# Reading the interface between a minibinder and a phage PEGA domain

The target was a PEGA domain-containing protein from an unclassified Caudoviricetes phage, and the sequence used may be just one of its domains.

Target sequence: MLLQILPNPGGDPETFDLTFNVTDADGAVEGASVTVDNKTCTTGSAGCCTIKGVAKGEQTVVVSKTGYNDYSSSITVSANDTVSVVLTKG

The site was a patch of strands and adjoining loops, rich in small polar side chains such as threonine and serine. The binder was a helical protein of 90 residues that began without a reliable pose on the target.

Starting binder: SDEQLEMLIRNFIFVLRKDPKKAEDVADVLPMISDQQIEKIPVELAIEFIQVLEQVQQQEPDLPEDTKQKIEAFLGKLRAYVAEELLKNN

Predicted complex (target, then binder):
Amino acid sequence: MLLQILPNPGGDPETFDLTFNVTDADGAVEGASVTVDNKTCTTGSAGCCTIKGVAKGEQTVVVSKTGYNDYSSSITVSANDTVSVVLTKG
Amino acid sequence: SDEQLEMLIRNFIFVLRKDPKKAEDVADVLPMISDQQIEKIPVELAIEFIQVLEQVQQQEPDLPEDTKQKIEAFLGKLRAYVAEELLKNN
């Protein structure tokens, strides 16, 4: 019987999908640019967008829109998850 | 996190009550919410979201078929979760 002992086949880093929920004091913020792991999405009319394939580990979330203060924060990515961001108007 | 998921669901409820025509944008996010995330939604909030989604289907019969299917699939998951949680309490 041939025993197959293979090296660790996980050559690709584990990645996850993140859904962003961007709001302000008045509700959902459409048209906000969300950047994580050099990937970007733009929020729709519900204030949400999804970035697929975000690398596991510490990541920086940047959210911006004209007329709002920039948002930047660190998150730890370890599962598919929801990230809620509150923007303030400038 | 559990707080961030709750904020997302509350945002969806708010958006859909204000303008049911935004159901397509909300529905695009629903497939990204995992069964494990659904299990963390407070039961009362899940019930409220079920009611809002059902009302949207009545108010917007002309939604795209894929939007309707996404809503129906998520409703099925929410209803199952709520039923299970209510059984745990007796």
């Amino acid at each position: 019987m041939l025993l197959q002992i293979l090296p660790n086949p996980g050559g690709d880093p584990e990645t996850f999908d993140l859904t962003f929920n961007v709001t302000d004091a008045d509700g959902a913020v459409e048209g906000a640019s969300v950047t994580v792991d050099n990937k970007t999405c733009t929020t729709g009319s519900a204030g949400c967008c999804t970035i697929k394939g975000v690398a596991k580990g510490e990541q920086t979330v940047v959210v911006s829109k004209t007329g709002y203060n920039d948002y930047s924060s660190s998150i730890t990515v370890s599962a598919n998850d929801t990230v809620s961001v509150v923007l303030t108007k400038g | 996190s559990d707080e961030q998921l709750e904020m997302l669901i509350r945002n969806f409820i708010f958006v859909l009550r204000k303008d049911p025509k935004k159901a397509e944008d909300v529905a695009d996010v629903l497939p990204m919410i995992s069964d494990q995330q659904i299990e963390k939604i407070p039961v009362e909030l899940a019930i409220e979201f079920i009611q809002v989604l059902e009302q949207v289907q009545q108010q917007e019969p002309d939604l795209p078929e894929d939007t309707k299917q996404k809503i129906e699939a998520f409703l099925g998951k929410l209803r199952a979760y709520v039923a299970e949680e209510l059984l745990k309490n007796n």

None of these binders was made or assayed, so every structure and binding effect is a prediction. A script chose the mutations, all in the binder, and each variant was built on the running best and compared with it.

## 1. Asp2Glu + Val15Phe + Gln37Phe

Asp2Glu + Val15Phe + Gln37Phe was predicted to bind better than the start and became the running best. Phe15, in the first helix, rested on the target's loop residues Ser45 and Ala46, small side chains that leave room for a ring. Phe37 only grazed target Thr82, and Glu2 made no lasting contact. Phe15 was the likeliest contributor, but it was not tried alone.

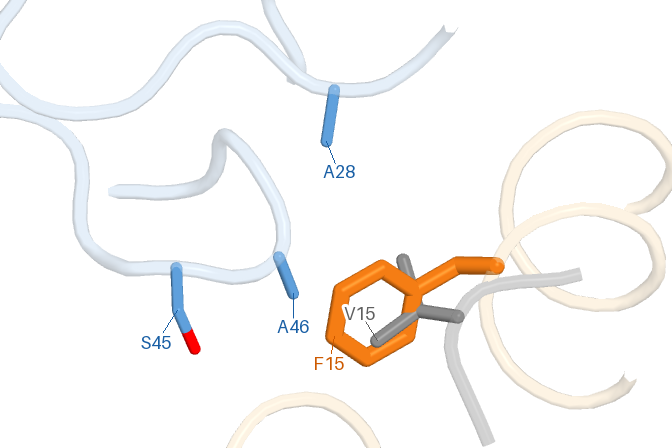
Val15Phe near target Ala28, Ser45 and Ala46, with the old side chain gray, the new one orange and target residues blue. Dashes in these pictures mark polar contacts in a single prediction; the description keeps to bonds found in a majority of the models.

## 2. Phe12Leu

Phe12Leu improved predicted binding and was kept. In the first helix, Phe12 had packed against target Cys48, which leucine only brushed. Elsewhere, binder Met32 gained packing on target Thr19 and Thr82, and the backbone of binder Ser1 hydrogen-bonded to target Asp81. The smaller side chain may have let the surrounding surfaces settle together.

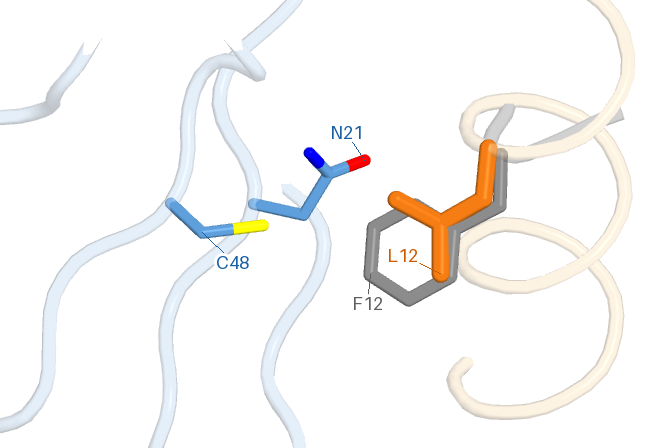
Phe12Leu beside target Asn21 and Cys48.

## 3. Glu3Phe + Met7Pro + Met32Glu

Glu3Phe + Met7Pro + Met32Glu was predicted to be beneficial, and all three were carried forward. Glu3, in the opening loop, had made no stable contact, whereas Phe3 lay across target Ile75, Thr76, Asp81 and Val83, plausibly covering nonpolar surface. Pro7 packed on target Ser84 as methionine had, and Glu32 met target Thr50 instead of Thr19 and Thr82.

Binder Leu8 also reached target Cys48, and binder Asn11 bonded to the backbone of target Ala46, while binder Ser1 and Gln4 lost contacts.

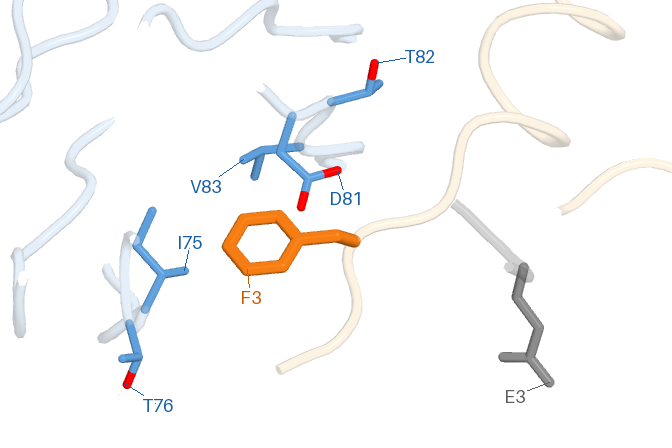
Glu3Phe near target Ile75, Thr76, Asp81 and Val83, with the old binder laid onto the new pose.

## 4. Asp25Asn

Asp25Asn was predicted to bind far worse. Asp25, in the second helix, had hydrogen-bonded to target Ser45, and with asparagine the binder had no reliable pose. The two side chains are almost the same size, which suggests that the charged carboxylate, a stronger acceptor for a serine hydroxyl, was what mattered.

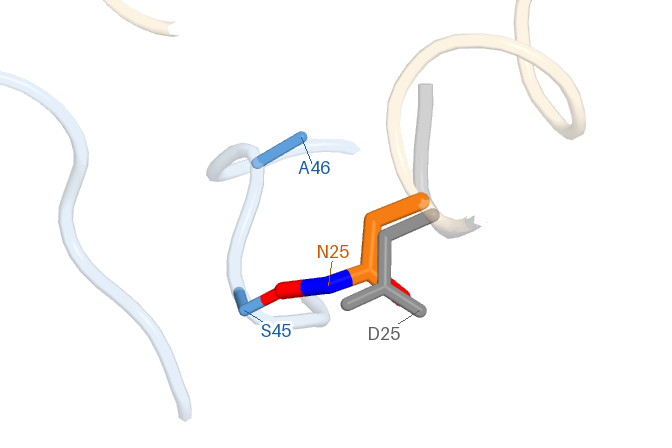
Asp25Asn beside target Ser45 and Ala46.

## 5. Leu5Gly + Leu12Arg + Glu32Ala

Leu5Gly + Leu12Arg + Glu32Ala scored far below the running best in predicted binding. Leu5 had lightly touched target Thr82, Leu12 had brushed Ala46 and Cys48, and Glu32 had packed on Thr50. No dependable pose remained. Glycine can loosen a helix, arginine brings charge to a nonpolar spot, and alanine has little reach, so any of them could have contributed.

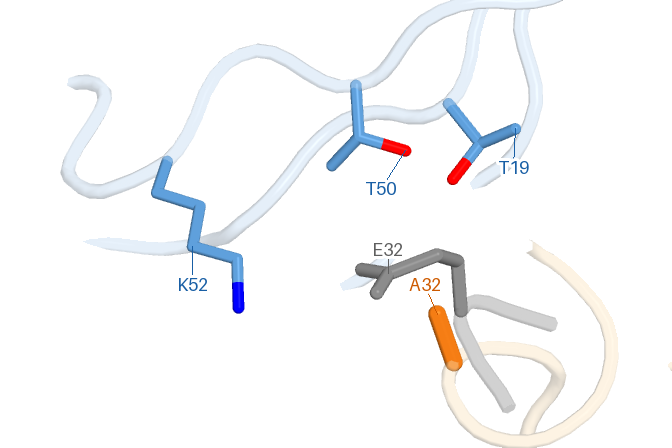
Glu32Ala near target Thr19, Thr50 and Lys52, with the variant laid onto the earlier pose.

## 6. Leu8Phe + Asp25Asn + Glu32Ala + Asp35Glu

Leu8Phe + Asp25Asn + Glu32Ala + Asp35Glu was predicted to be highly damaging. Leu8 had nestled among target Asn21, Cys48 and Thr82, where a ring might not fit, while Asp35 had no regular partner. Asp25Asn had already undone the pose by itself, so its loss here said little about the other mutations.

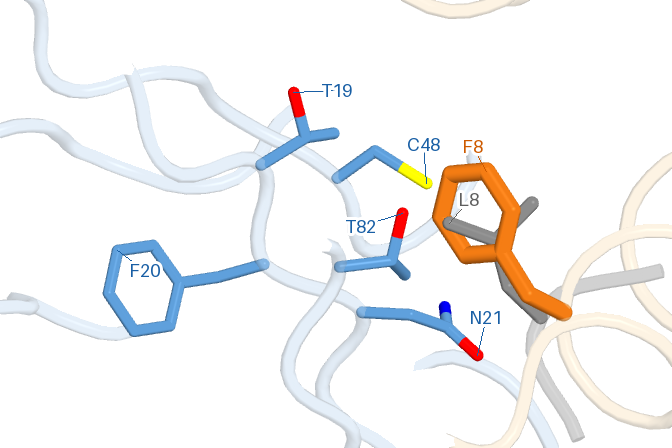
Leu8Phe among target Thr19, Asn21, Cys48 and Thr82.

## 7. Phe14Val

Phe14Val was predicted to be neutral and was not kept. Phe14, in the first helix, had only skimmed target Asp26 and Gly27, and valine made no lasting contact. Binder Gln4 also lost its backbone hydrogen bond to target Ser84. The ring apparently added little at this edge of the site.

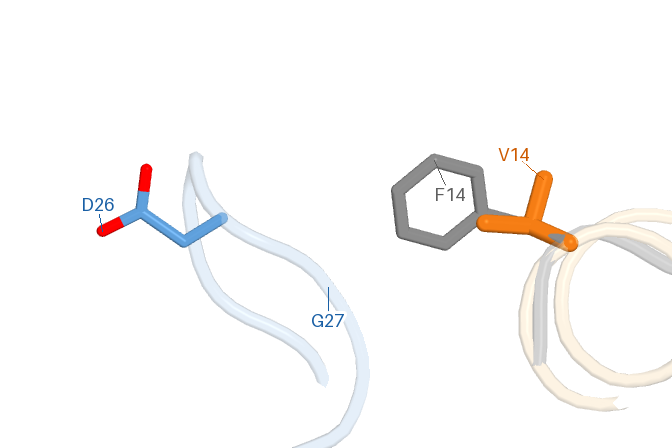
Phe14Val near target Asp26 and Gly27.

## 8. Phe3Ser + Leu8Asn + Glu32Tyr

Phe3Ser + Leu8Asn + Glu32Tyr sharply reduced predicted binding, and the binder no longer docked convincingly. Small polar groups replaced both the ring covering target Ile75 and Val83 and the leucine against target Cys48. Lost nonpolar packing was a reasonable explanation, though tyrosine in place of Glu32, by target Thr50, may have played a part.

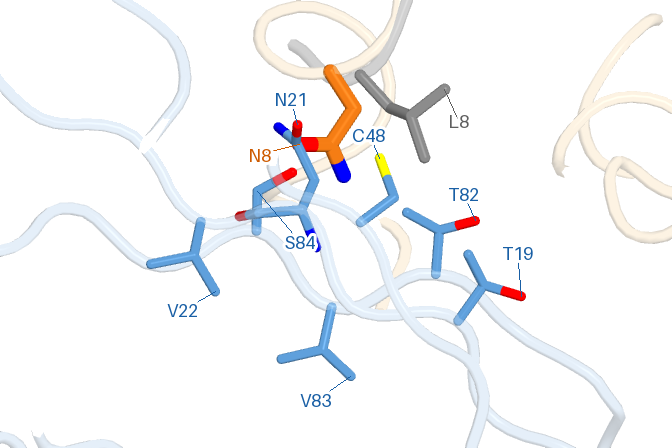
Leu8Asn near target Asn21, Cys48 and Thr82, with the variant laid onto the earlier pose.

## 9. Lys22Arg + Asp25Asn + Gln36Asn

Lys22Arg + Asp25Asn + Gln36Asn was predicted to bind much worse. Lys22 had just reached target Ser45. Gln36, in the third helix, had packed on target Asn80 and Asp81 and hydrogen-bonded to Thr82 and the backbone of Asp81 and Thr82. Asparagine might fall short of these partners, but Asp25Asn alone could account for the vanished pose.

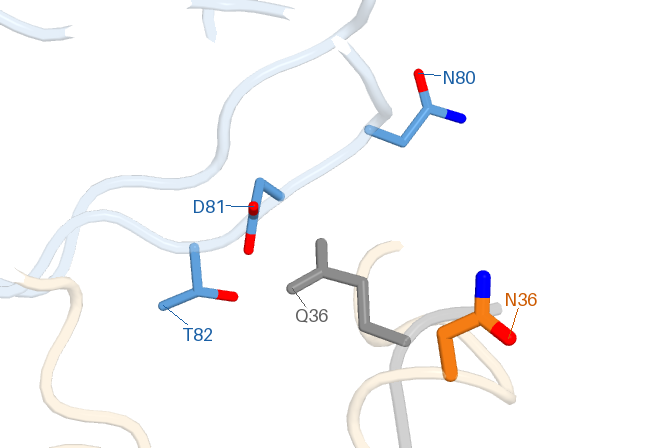
Gln36Asn near target Asn80, Asp81 and Thr82, with the variant laid onto the earlier pose.

## 10. Phe3Glu + Pro7Met + Phe15Ala

Phe3Glu + Pro7Met + Phe15Ala was predicted to be strongly deleterious. Met7 still packed on target Ser84, but Glu3 and Ala15 held none of the contacts their rings had made. Binder Ser1 and Gln4 gained contacts, while binder Leu8, Asn11 and Gln36 lost some. Uncovering both the Ile75 and Ala46 patches of the target probably outweighed the gains.

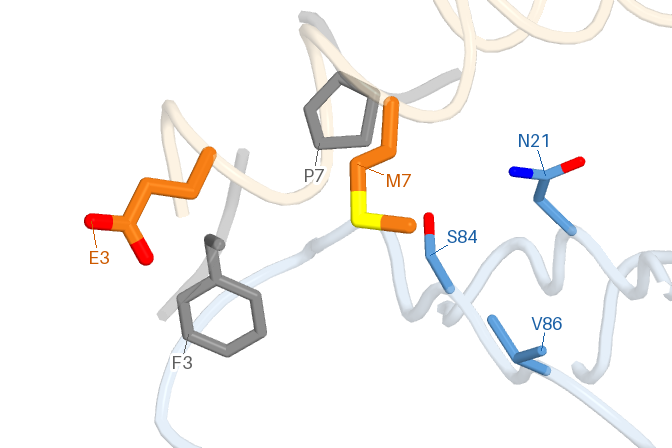
Phe3Glu + Pro7Met with target Asn21, Ser84 and Val86, the old binder laid onto the new pose.

## 11. Leu5Glu

Leu5Glu was predicted to bind worse. Leucine's faint contact with target Thr82 disappeared, and binder Phe37 packed there instead. Binder Gln4, Leu8 and Gln36 lost contacts with target Ser84, Cys48 and Asn80, respectively. These scattered changes suggested that Leu5 helped position its neighbors, a job less suited to a charged residue.

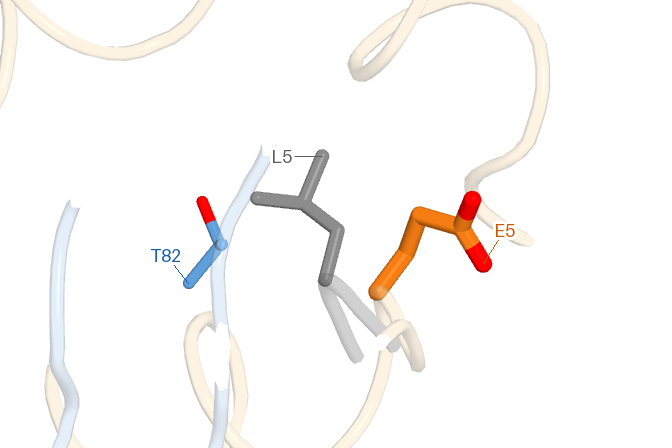
Leu5Glu beside target Thr82.

## 12. Gln36Asp

With Gln36Asp, predicted binding fell steeply. Aspartate kept none of glutamine's contacts with target Asn80, Asp81 and Thr82, and binder Phe3 and Leu8 lost some packing too. It is shorter, cannot donate a side-chain hydrogen bond and brings negative charge toward target Asp81, all plausible reasons for the drop.

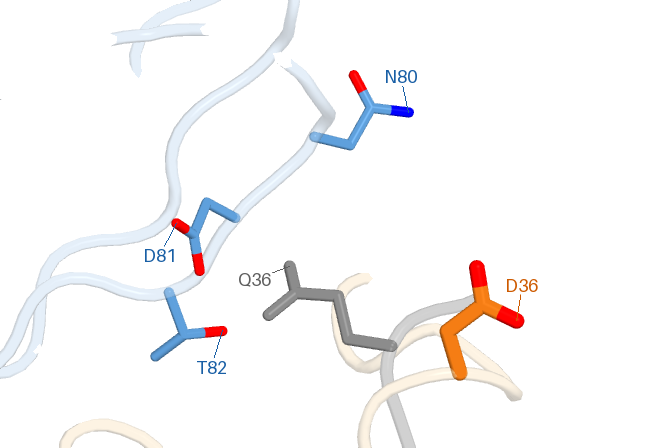
Gln36Asp beside target Asn80, Asp81 and Thr82.

## 13. Phe3Gln + Asn11Thr + Glu72Lys

Phe3Gln + Asn11Thr + Glu72Lys was predicted to be very damaging. Asn11, in the first helix, had packed on target Thr23 and hydrogen-bonded to Asn21 and the backbone of Ala46, a bridge that threonine would struggle to span. The Phe3 ring went too, while Glu72 had no steady target partner. The pose became uncertain, with no single cause isolated.

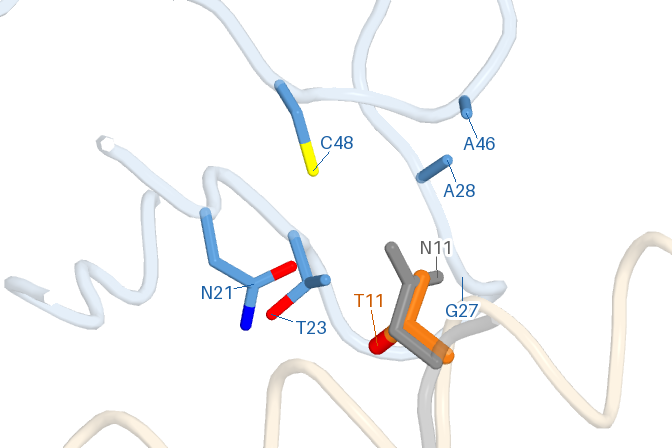
Asn11Thr near target Asn21, Thr23 and Ala46, with the variant laid onto the earlier pose.

## 14. Phe3His + Phe15Met + Asp25Glu + Val29Glu

Phe3His + Phe15Met + Asp25Glu + Val29Glu scored far below the running best for predicted binding and yielded no trustworthy pose. Both phenylalanines had been packing on the target. Glu25 kept its charge but lengthened the side chain bonded to target Ser45, and Glu29 put a charge where valine had met target Cys48. Their effects could not be separated.

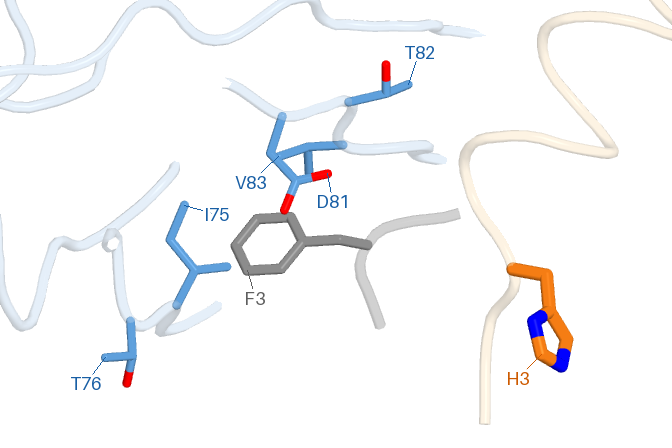
Phe3His near target Ile75, Thr76, Asp81 and Val83, with the variant laid onto the earlier pose.

## 15. Phe37Gln

Phe37Gln was predicted to be advantageous and became the running best. Phe37 had no persistent contact by this stage, whereas the restored glutamine packed on target Asp81 and hydrogen-bonded to Asp81 and Thr82. An amide evidently suited this polar edge better than a ring, even though binder Leu8 lost its packing on target Cys48 and binder Gln36 left target Asn80.

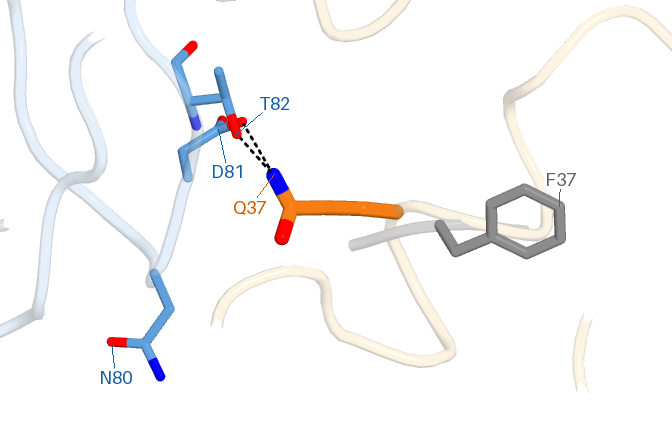
Phe37Gln beside target Asn80, Asp81 and Thr82.

## 16. Glu2Val + Gln4Leu + Leu8Ile

Glu2Val + Gln4Leu + Leu8Ile greatly reduced predicted binding and left no clear pose. Glu2 had hydrogen-bonded to target Ser73, and the backbones of Glu2 and Gln4 to target Ser84. Leu8 had packed on target Asn21 and Thr82. Valine cannot make a side-chain hydrogen bond, and isoleucine branches closer to the backbone than leucine, so either could have disturbed the fit.

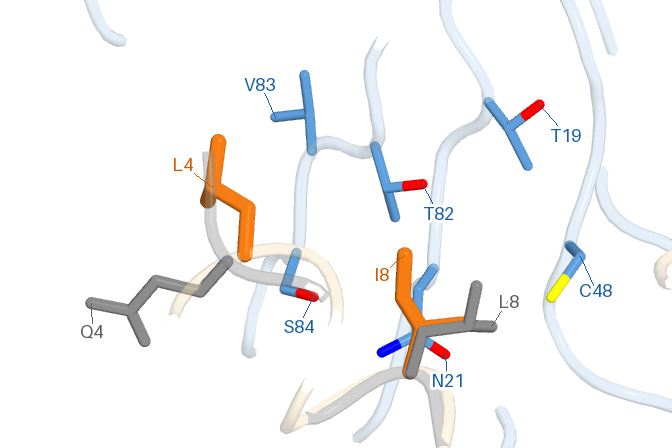
Leu8Ile + Gln4Leu near target Asn21, Thr82 and Ser84, with the variant laid onto the earlier pose.

## 17. Pro7Ala + Phe15Leu + Val29Tyr + Glu32Tyr

Pro7Ala + Phe15Leu + Val29Tyr + Glu32Tyr was predicted to bind far worse. Tyr29 added target Cys49 and a hydrogen bond to the Cys48 backbone, Tyr32 added target Lys52, and binder Gln4 engaged Ser84 more closely. However, Ala7 only grazed target Asn21 and Ser84, and Leu15 kept Ala46 but not Ser45. Binder Glu2 lost its backbone bond to target Ser84, and Phe3 slipped off Ile75 and Thr76. The new contacts seemingly could not offset this disruption.

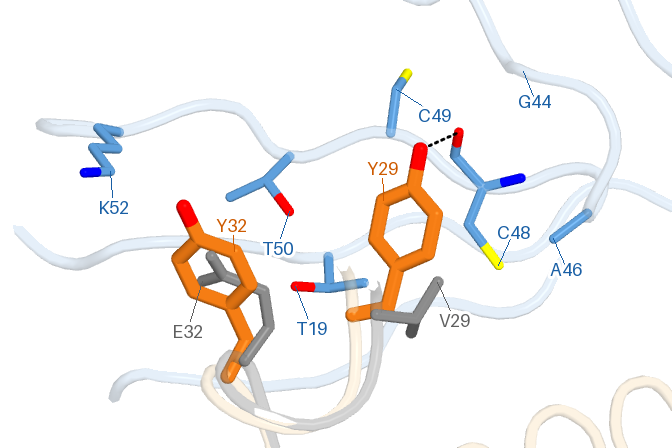
Val29Tyr + Glu32Tyr near target Cys48, Cys49, Thr50 and Lys52.

## 18. Pro7Gln + Leu16Ile + Glu60Gln

Pro7Gln + Leu16Ile + Glu60Gln was predicted to be severely deleterious. Binder positions 16 and 60 had no steady target contacts before or after. Gln7 still packed on target Ser84 but lacked proline's backbone bond to Asn21, against which binder Asn11 now packed. Binder Glu2 and Phe3 lost the same contacts as in variant 17, hinting that rigid Pro7 had helped orient the N-terminus.

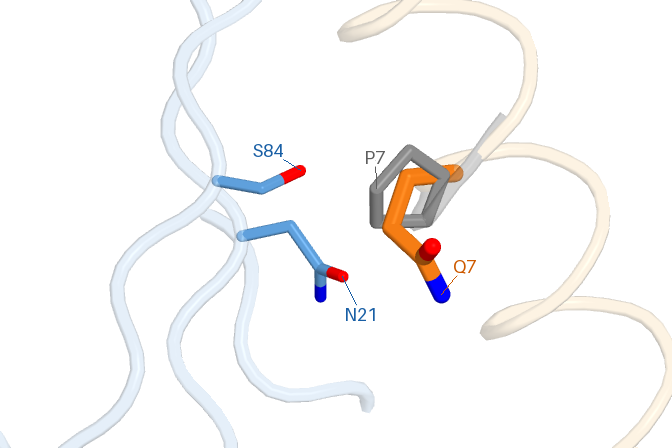
Pro7Gln beside target Asn21 and Ser84.

## 19. Phe15Ile + Glu39Ala + Glu60Gln + Ala83Pro

Phe15Ile + Glu39Ala + Glu60Gln + Ala83Pro improved predicted binding and was kept. Ile15 retained target Ala46 but gave up Ser45, and binder Glu32 gained packing on target Thr19. The other mutated positions made no lasting target contact in either form. These modest contact changes did not clearly explain the gain.

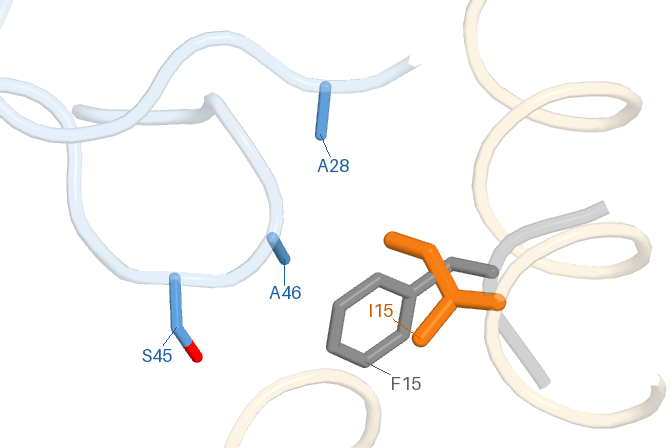
Phe15Ile near target Ala28, Ser45 and Ala46.

## The resulting design

Variant 19 was the best overall, with a confidently modelled interface and far better predicted binding than the start. It carried Asp2Glu + Glu3Phe + Met7Pro + Phe12Leu + Val15Ile + Met32Glu + Glu39Ala + Glu60Gln + Ala83Pro.

Final binder: SEFQLEPLIRNLIFILRKDPKKAEDVADVLPEISDQQIAKIPVELAIEFIQVLEQVQQQQPDLPEDTKQKIEAFLGKLRAYVPEELLKNN

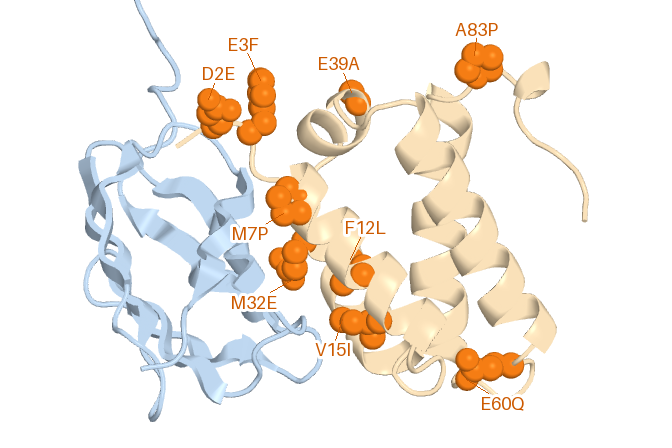
The final complex, with the target pale blue, the binder pale orange and side chains that differ from the start as orange spheres.

## What this target wants

The predictions favor precise polar contacts around compact nonpolar packing. Single mutations supported aspartate at binder position 25 for target Ser45, glutamine at 37 for target Asp81 and Thr82, and leucine over phenylalanine at 12. They also supported Gln36 and Leu5, although neither was among the final model's steady contacts.

Evidence for the rest came from contacts and combined mutations. It favored binder Pro7 and the Gln4 backbone at target Ser84, Leu8 against target Asn21 and Thr82, and the Asn11 amide bridging target Asn21 and Ala46. It also favored a sizeable nonpolar residue at 15 over target Ala46, a small one at 29 on target Cys48, and Glu32 across target Thr19 and Thr50. Every variant that removed binder Phe3 fared badly, though its packing was not a steady feature of the final model.

The predictions argue against swapping Asp25 for its neutral amide, placing aspartate at 36 or glutamate at 5, and putting a phenylalanine at 37. They also caution against adding bulk for extra contacts when the existing ones may be lost in exchange.